Nanobody variants against a putative bacterial pterin-4-alpha-carbinolamine dehydratase

The surface this nanobody covers on a putative bacterial pterin-4-alpha-carbinolamine dehydratase is mostly helical and largely hydrophobic, and it also takes in a few charged side chains, a loop and the end of the chain. The structures here are computed, so every effect on binding is a prediction rather than a measurement.

Target sequence: MHTPPSHPTPLLQQRCSHQTGPALDDSQAASLLTQLTAWDIQRAAQGDSAAVVLTRTFTFSDFHRTMAFVNAVAWIVHEQDHHPDLTVGYSRCTVNWSTHSVGGLSVNDFICAARIDALVA

Starting nanobody: QLQLVESGGGLVQPGGSLRLSCEASGFTLSLGTIYWYRQAPGKQRELVAFILSVGTGYYADSVKGRFTISRDNAKNTVYLQMNSLRPEDTAIYYCAKFNFLDPDDADYWGKGTPVTVSS

Numbering runs sequentially along each chain, not by an antibody scheme. At the start, the binder's CDR2 and nearby framework cover the target helix bearing Ala72, Trp75 and Ile76. CDR1 and CDR2 meet target Ala118 and Leu119, while CDR3 reaches target Phe60, Arg65, Phe69, Val120 and Ala121.

The first variant, Lys97Phe, replaces a CDR3 lysine that hydrogen-bonds to the backbone of target Ala121. Versus the starting design, which is the current lead, it is predicted to bind far worse. No reliable bound arrangement emerges. A phenyl ring cannot donate the lysine's hydrogen bond, which may account for the loss.

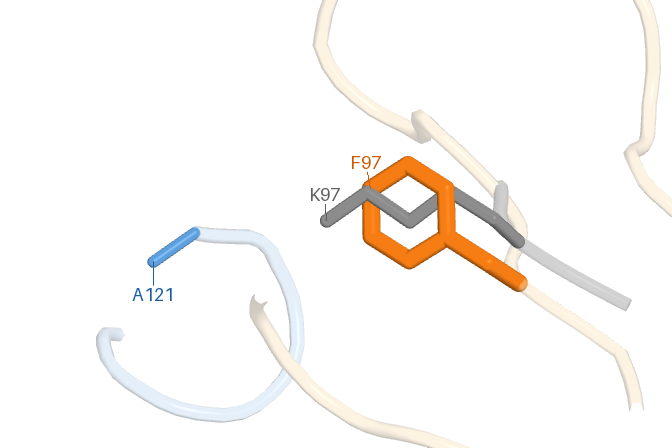
Lys97Phe beside target Ala121, with the old side chain in gray, the new one in orange and the target in blue. Dashes in these pictures mark polar contacts in a single prediction; the discussion ignores those that don't recur across predictions.

Phe50Leu changes a CDR2 ring that rests against target Ala72, Trp75, Ile76 and Leu119. With this swap, the binder is expected to bind much less strongly. The leucine reaches only Ala72, which suggests that being hydrophobic is not enough and that the ring's breadth is needed to span the patch.

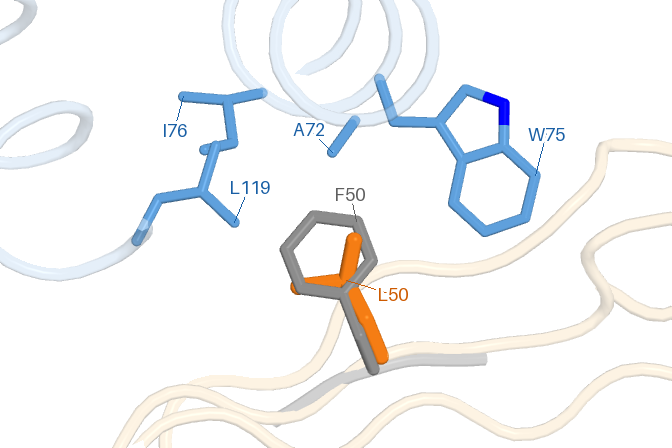
Phe50Leu among target Ala72, Trp75, Ile76 and Leu119.

Lys97Met returns to the lysine that bonds to the backbone of target Ala121. Once it is made, the modeled binder grips far more loosely than the current lead, and its placement is uncertain. Methionine approximates lysine's shape but lacks its charged amine, so that group is probably what matters at the end of the target chain.

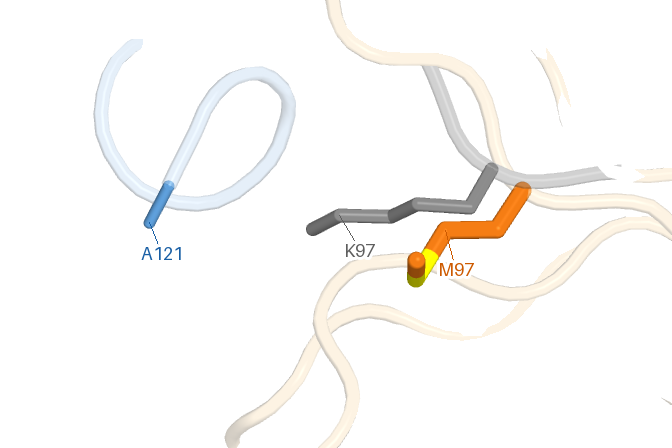
Lys97Met beside target Ala121.

Thr33Ser trims a CDR1 threonine that hydrogen-bonds to the backbone of target Ala118 and Leu119 and also leans on Leu119. As far as predicted binding goes, the swap is detrimental. Serine keeps the hydrogen bonds but gives up the packing, so the threonine's methyl group appears to contribute.

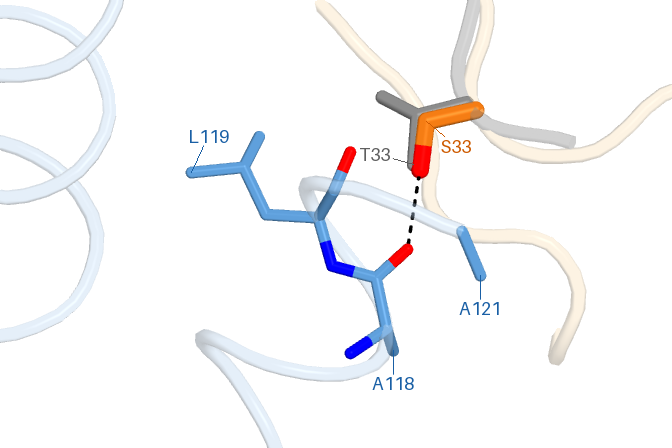
Thr33Ser with target Ala118, Leu119 and Ala121.

Phe100Lys alters the CDR3 ring that nestles among target Phe60, Phe69 and Val120. In the predictions, this mutant looks like a long step backward. It yields no dependable complex, plausibly because burying a charge among these nonpolar side chains is costly.

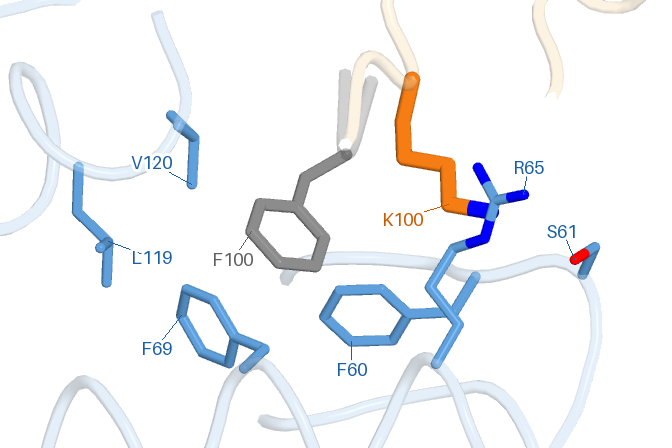
Phe100Lys, laid onto the current lead's pose, near target Phe60, Phe69, Leu119 and Val120.

Phe100Tyr adds a hydroxyl to the same ring, again beside target Phe60, Phe69 and Val120. Placed in the current lead, it seems unfavorable to computed binding. Tyrosine retains those contacts, but the backbone hydrogen bond between binder Asp105 and target Arg65 disappears. Accommodating a polar group here may shift the loop.

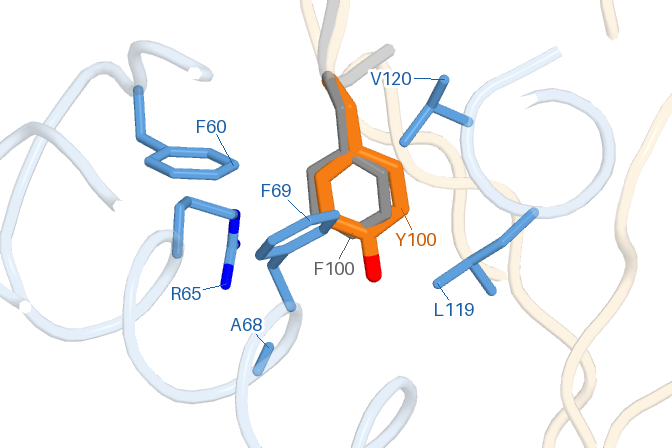
Phe100Tyr with target Phe60, Arg65, Phe69 and Val120.

Pro103Glu replaces a CDR3 proline that only grazes target Ser61. Compared with the current lead, it is predicted to bind worse. The glutamate finds no lasting partner, although binder Phe98 now meets target Ala68. The contacts do not explain the decline; the proline's rigidity may help shape the loop.

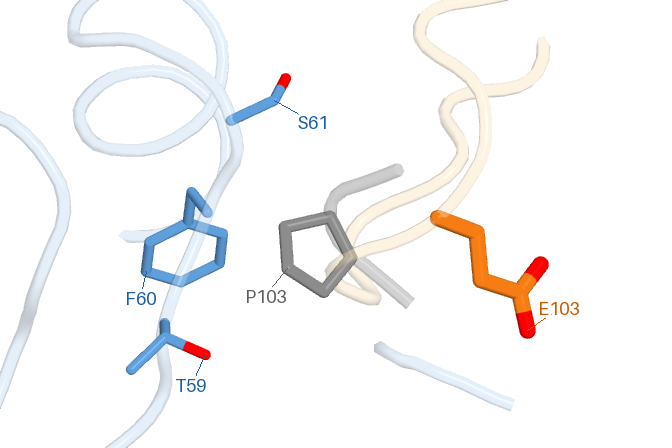
Pro103Glu near target Thr59, Phe60 and Ser61.

Tyr35His, Phe50Arg and Asn99Asp come together. In CDR1, Tyr35 touches target Leu119; in CDR2, Phe50 covers target Ala72, Trp75, Ile76 and Leu119; and in CDR3, Asn99 brushes target Arg65. Edited this way, the binder is expected to bind much less strongly, and the model cannot place it with confidence. Arginine on a hydrophobic patch is a reasonable suspect, but the three effects cannot be separated.

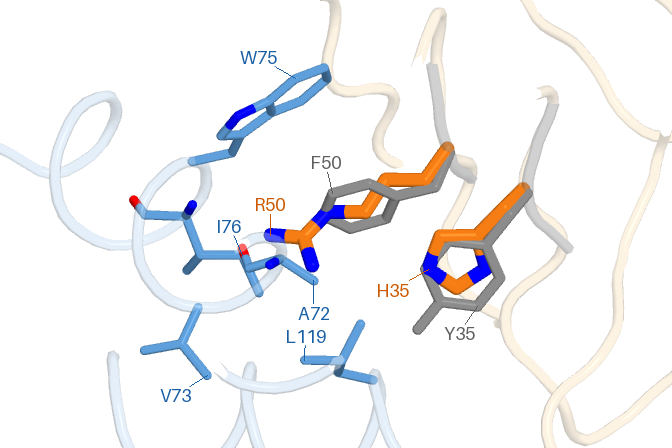
Phe50Arg and Tyr35His, laid onto the current lead's pose, near target Ala72, Trp75, Ile76 and Leu119.

Ala106Pro changes a CDR3 alanine in glancing contact with target Arg65. With the swap made, the modeled grip is about as tight as before, and the current lead stays. Proline makes the same faint contact, so this position seems to add little directly.

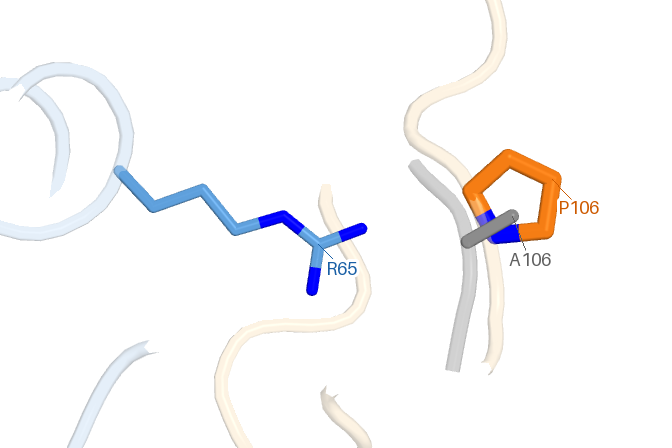
Ala106Pro beside target Arg65.

The next variant combines Leu29Ile in CDR1 with Phe98Tyr and Asp105Gly in CDR3. Binder Leu29 and Phe98 have no consistent target contact, while Asp105 makes a backbone hydrogen bond to target Arg65. For predicted binding, the combination is strongly beneficial, and it becomes the current lead. Binder Tyr98 settles against target Ala68, Gly105 preserves the backbone bond, and Ile29 stays out of contact. The added packing or glycine's flexibility could help, but this variant cannot assign credit.

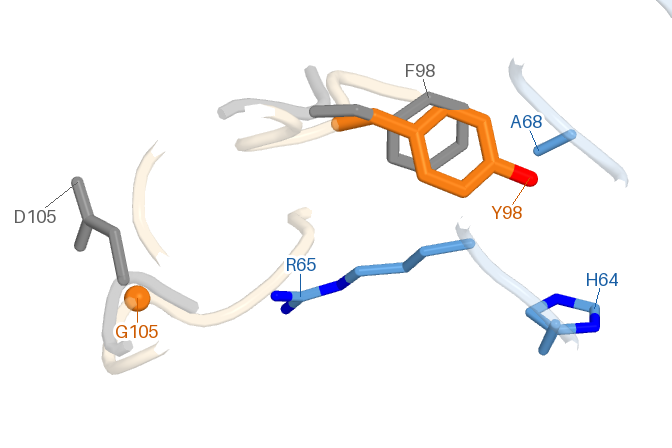
Asp105Gly and Phe98Tyr with target His64, Arg65 and Ala68.

Thr56Leu replaces a CDR2 threonine that has no regular partner on the target. As modeled, the mutant looks like an improvement, and it is carried forward. Leucine lies against target Arg115, probably using the nonpolar stretch of that side chain. Binder Asn99 and Asp102 also gain backbone hydrogen bonds to target Arg65, while binder Thr33 loses a backbone-to-backbone bond with target Ala121, so the benefit may not be purely local.

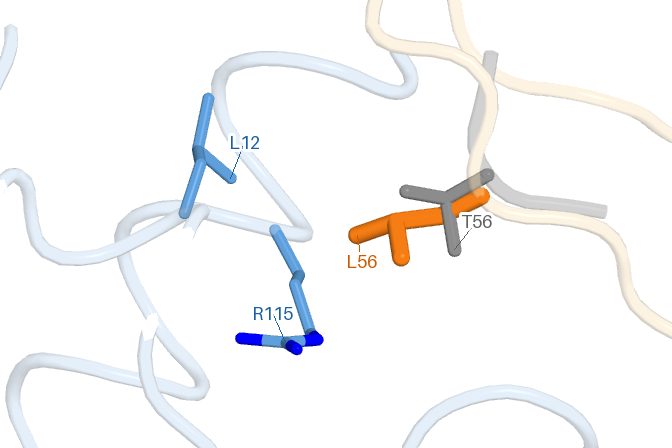
Thr56Leu with target Leu12 and Arg115.

Leu52Gly, Leu56Val and Pro103Leu are tried together. In CDR2, Leu52 sits against target Ala118 and Leu119, and Leu56 against target Arg115; in CDR3, Pro103 skims target Ser61 and Arg65. In the current lead, this set seems highly unfavorable to predicted binding. No trustworthy bound structure results. Shrinking two packing side chains and removing a loop proline could each do harm, in unknown shares.

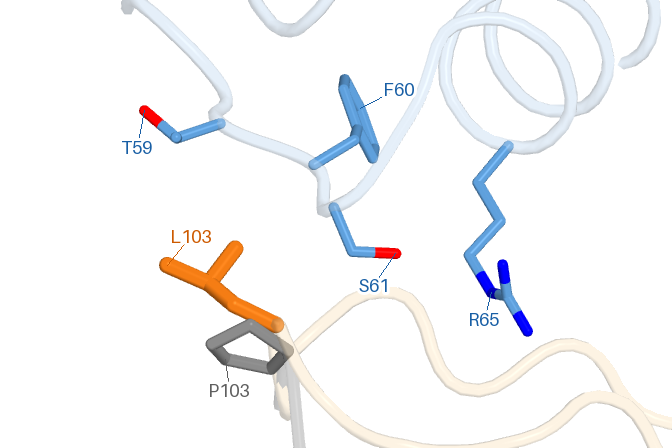
Pro103Leu near target Thr59, Phe60, Ser61 and Arg65.

Ile29Leu restores the starting residue at a CDR1 position with no sustained target contact. Versus the current lead, it is predicted to bind about equally well, and the isoleucine is kept. Leucine makes no lasting contact either. The earlier three-swap gain therefore probably comes from Phe98Tyr, Asp105Gly or both.

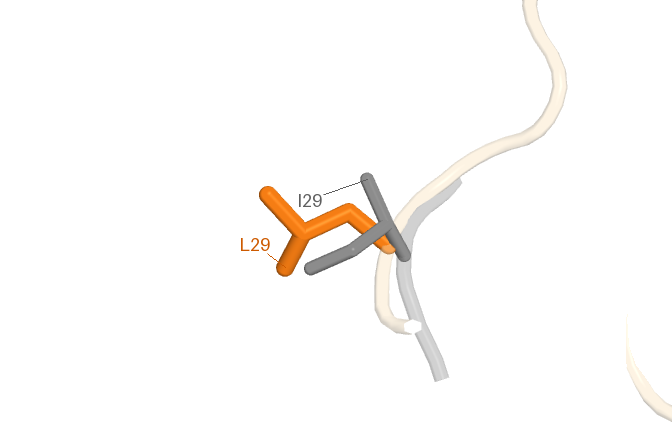
Ile29Leu, with no target residue close enough to be drawn.

Leu52Trp enlarges the CDR2 side chain that meets target Ala118 and Leu119. With tryptophan there, the binder is expected to bind much less strongly, and it finds no convincing position on the target. The indole is probably too bulky for a space that leucine fits.

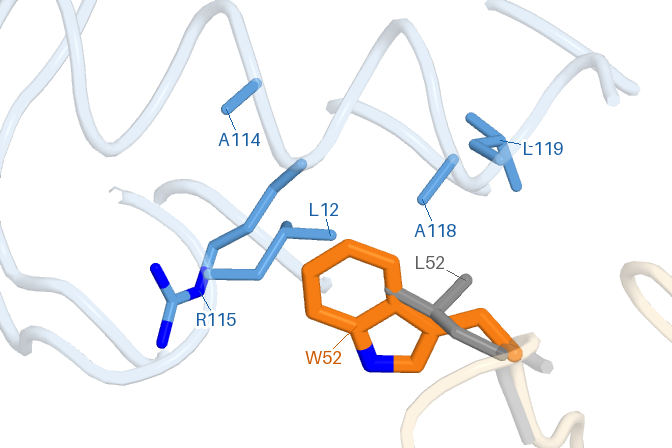
Leu52Trp near target Leu12, Arg115, Ala118 and Leu119.

Tyr58Ala removes a CDR2 ring that lies across target Trp75, Ile76 and Glu79. Once it is gone, the computed grip is far looser than that of the current lead. Alanine touches only Trp75, and the lost coverage of this helix is the likely cause.

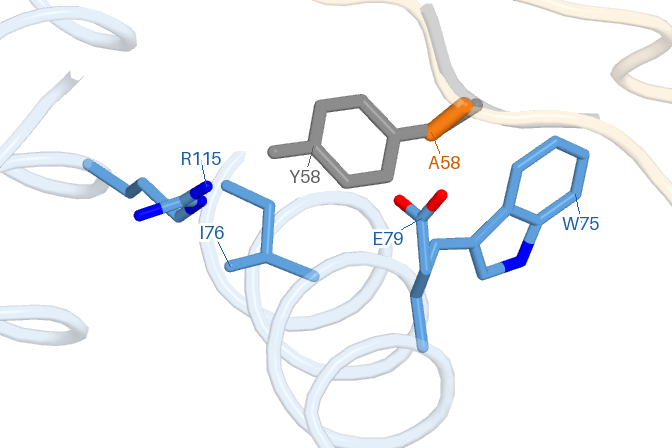
Tyr58Ala with target Trp75, Ile76, Glu79 and Arg115.

Asp107Gln neutralizes the CDR3 aspartate that forms a salt bridge with target Arg65. As far as modeled binding goes, it is severely detrimental. Glutamine holds no stable contact, and binder Asn99 and Asp102 lose their backbone bonds to that arginine, although binder Phe100 gains contact with target Leu119. The salt bridge may hold the arginine where the rest of the loop can reach it.

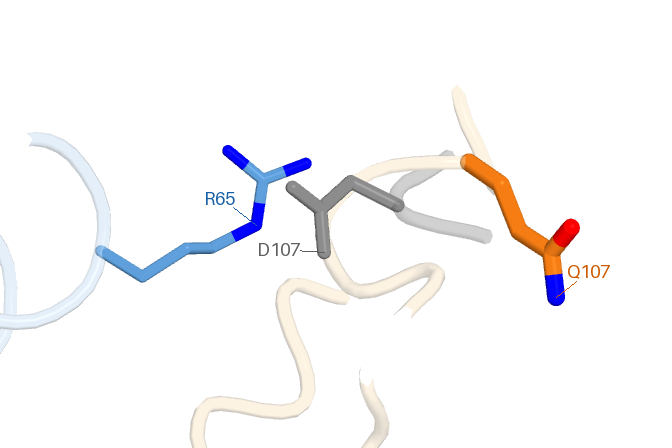
Asp107Gln beside target Arg65.

Tyr35Phe takes the hydroxyl off a CDR1 ring that, in the current lead, only lightly meets target Ala72 and Leu119. The mutant looks like an improvement in predicted binding and becomes the current lead. The ring now rests on target Ala72, and binder Phe100 picks up target Leu119. Shedding the polar group probably lets these nonpolar surfaces fit more closely.

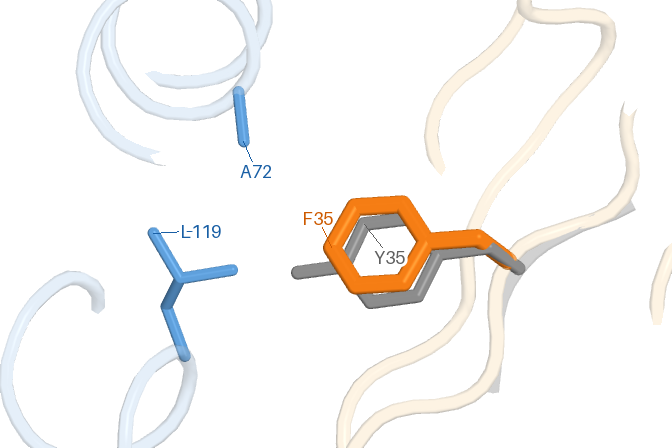
Tyr35Phe with target Ala72 and Leu119.

Phe100Met replaces the CDR3 ring that now contacts target Phe60, Ala68, Phe69, Leu119 and Val120. In the current lead, it seems very unfavorable to computed binding. Methionine keeps only Phe60 and Phe69, suggesting that a slim, flexible chain cannot fill the site as a ring does.

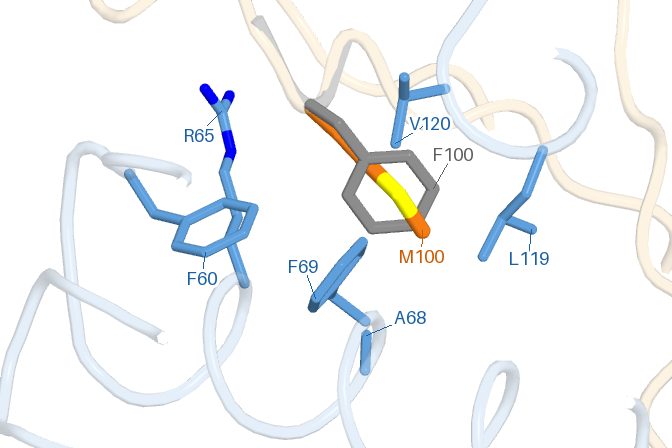
Phe100Met among target Phe60, Ala68, Phe69, Leu119 and Val120.

Phe50Asn puts a small amide in place of the CDR2 ring spanning target Ala72, Trp75, Ile76 and Leu119. Against the current lead, it is predicted to bind worse. Asparagine scarcely reaches Ala72 and Trp75, again pointing to lost coverage. The contacts do not explain why the drop is milder than with leucine, though the two swaps are made in different leads.

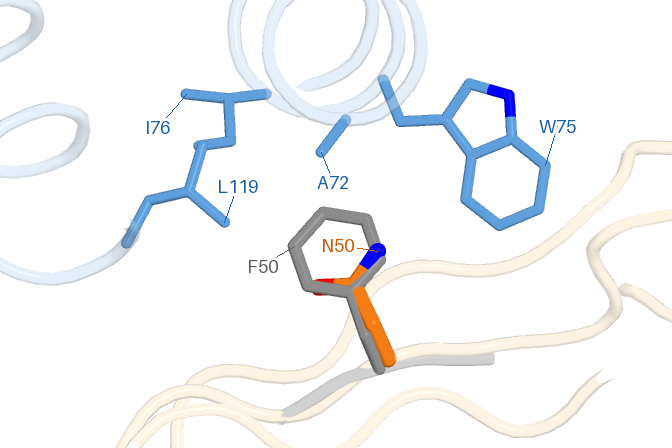
Phe50Asn among target Ala72, Trp75, Ile76 and Leu119.

The best design of the series carries Leu29Ile, Tyr35Phe, Thr56Leu, Phe98Tyr and Asp105Gly. It is predicted to bind far better than the start, and its interface is modeled with confidence.

Final sequence: QLQLVESGGGLVQPGGSLRLSCEASGFTISLGTIFWYRQAPGKQRELVAFILSVGLGYYADSVKGRFTISRDNAKNTVYLQMNSLRPEDTAIYYCAKYNFLDPDGADYWGKGTPVTVSS

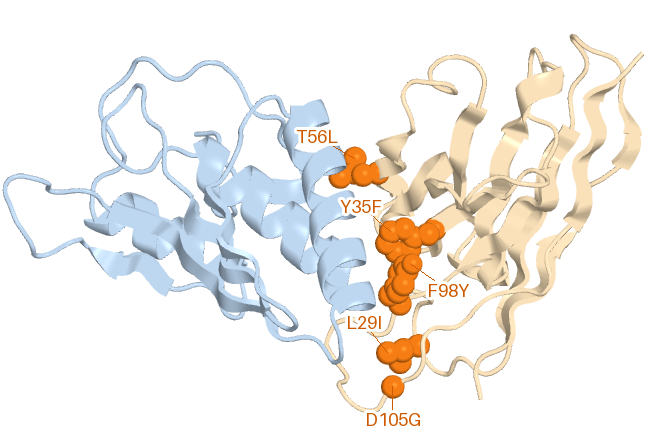
The whole final complex, with the target in pale blue, the binder in pale orange and the side chains that differ from the start as orange spheres.

For this target, the predictions favor aromatic rings over the hydrophobic face: phenylalanine at binder position 100 against target Phe60, Phe69 and Val120, and phenylalanine at 50 and tyrosine at 58 against target Trp75 and Ile76. At binder positions 35 and 100, phenylalanine fares better than tyrosine. Around these rings, the favored binder has leucine at 52 against target Ala118 and Leu119, and leucine at 56 along target Arg115. Binder Tyr98 and Gly105 are best kept together, since neither is tested alone.

The favored polar anchors are binder Thr33 and Lys97, which bond to the backbone at the target's C-terminal end, and binder Asp107, which pairs with target Arg65. The predictions argue against neutralizing either charged anchor, trimming binder Thr33, giving up the rings at binder positions 50, 58 or 100, placing a charge at 100, crowding 52 with tryptophan, or trading the proline at 103 for glutamate. Some latitude appears at binder position 29, which takes leucine or isoleucine, and at 106, which takes alanine or proline.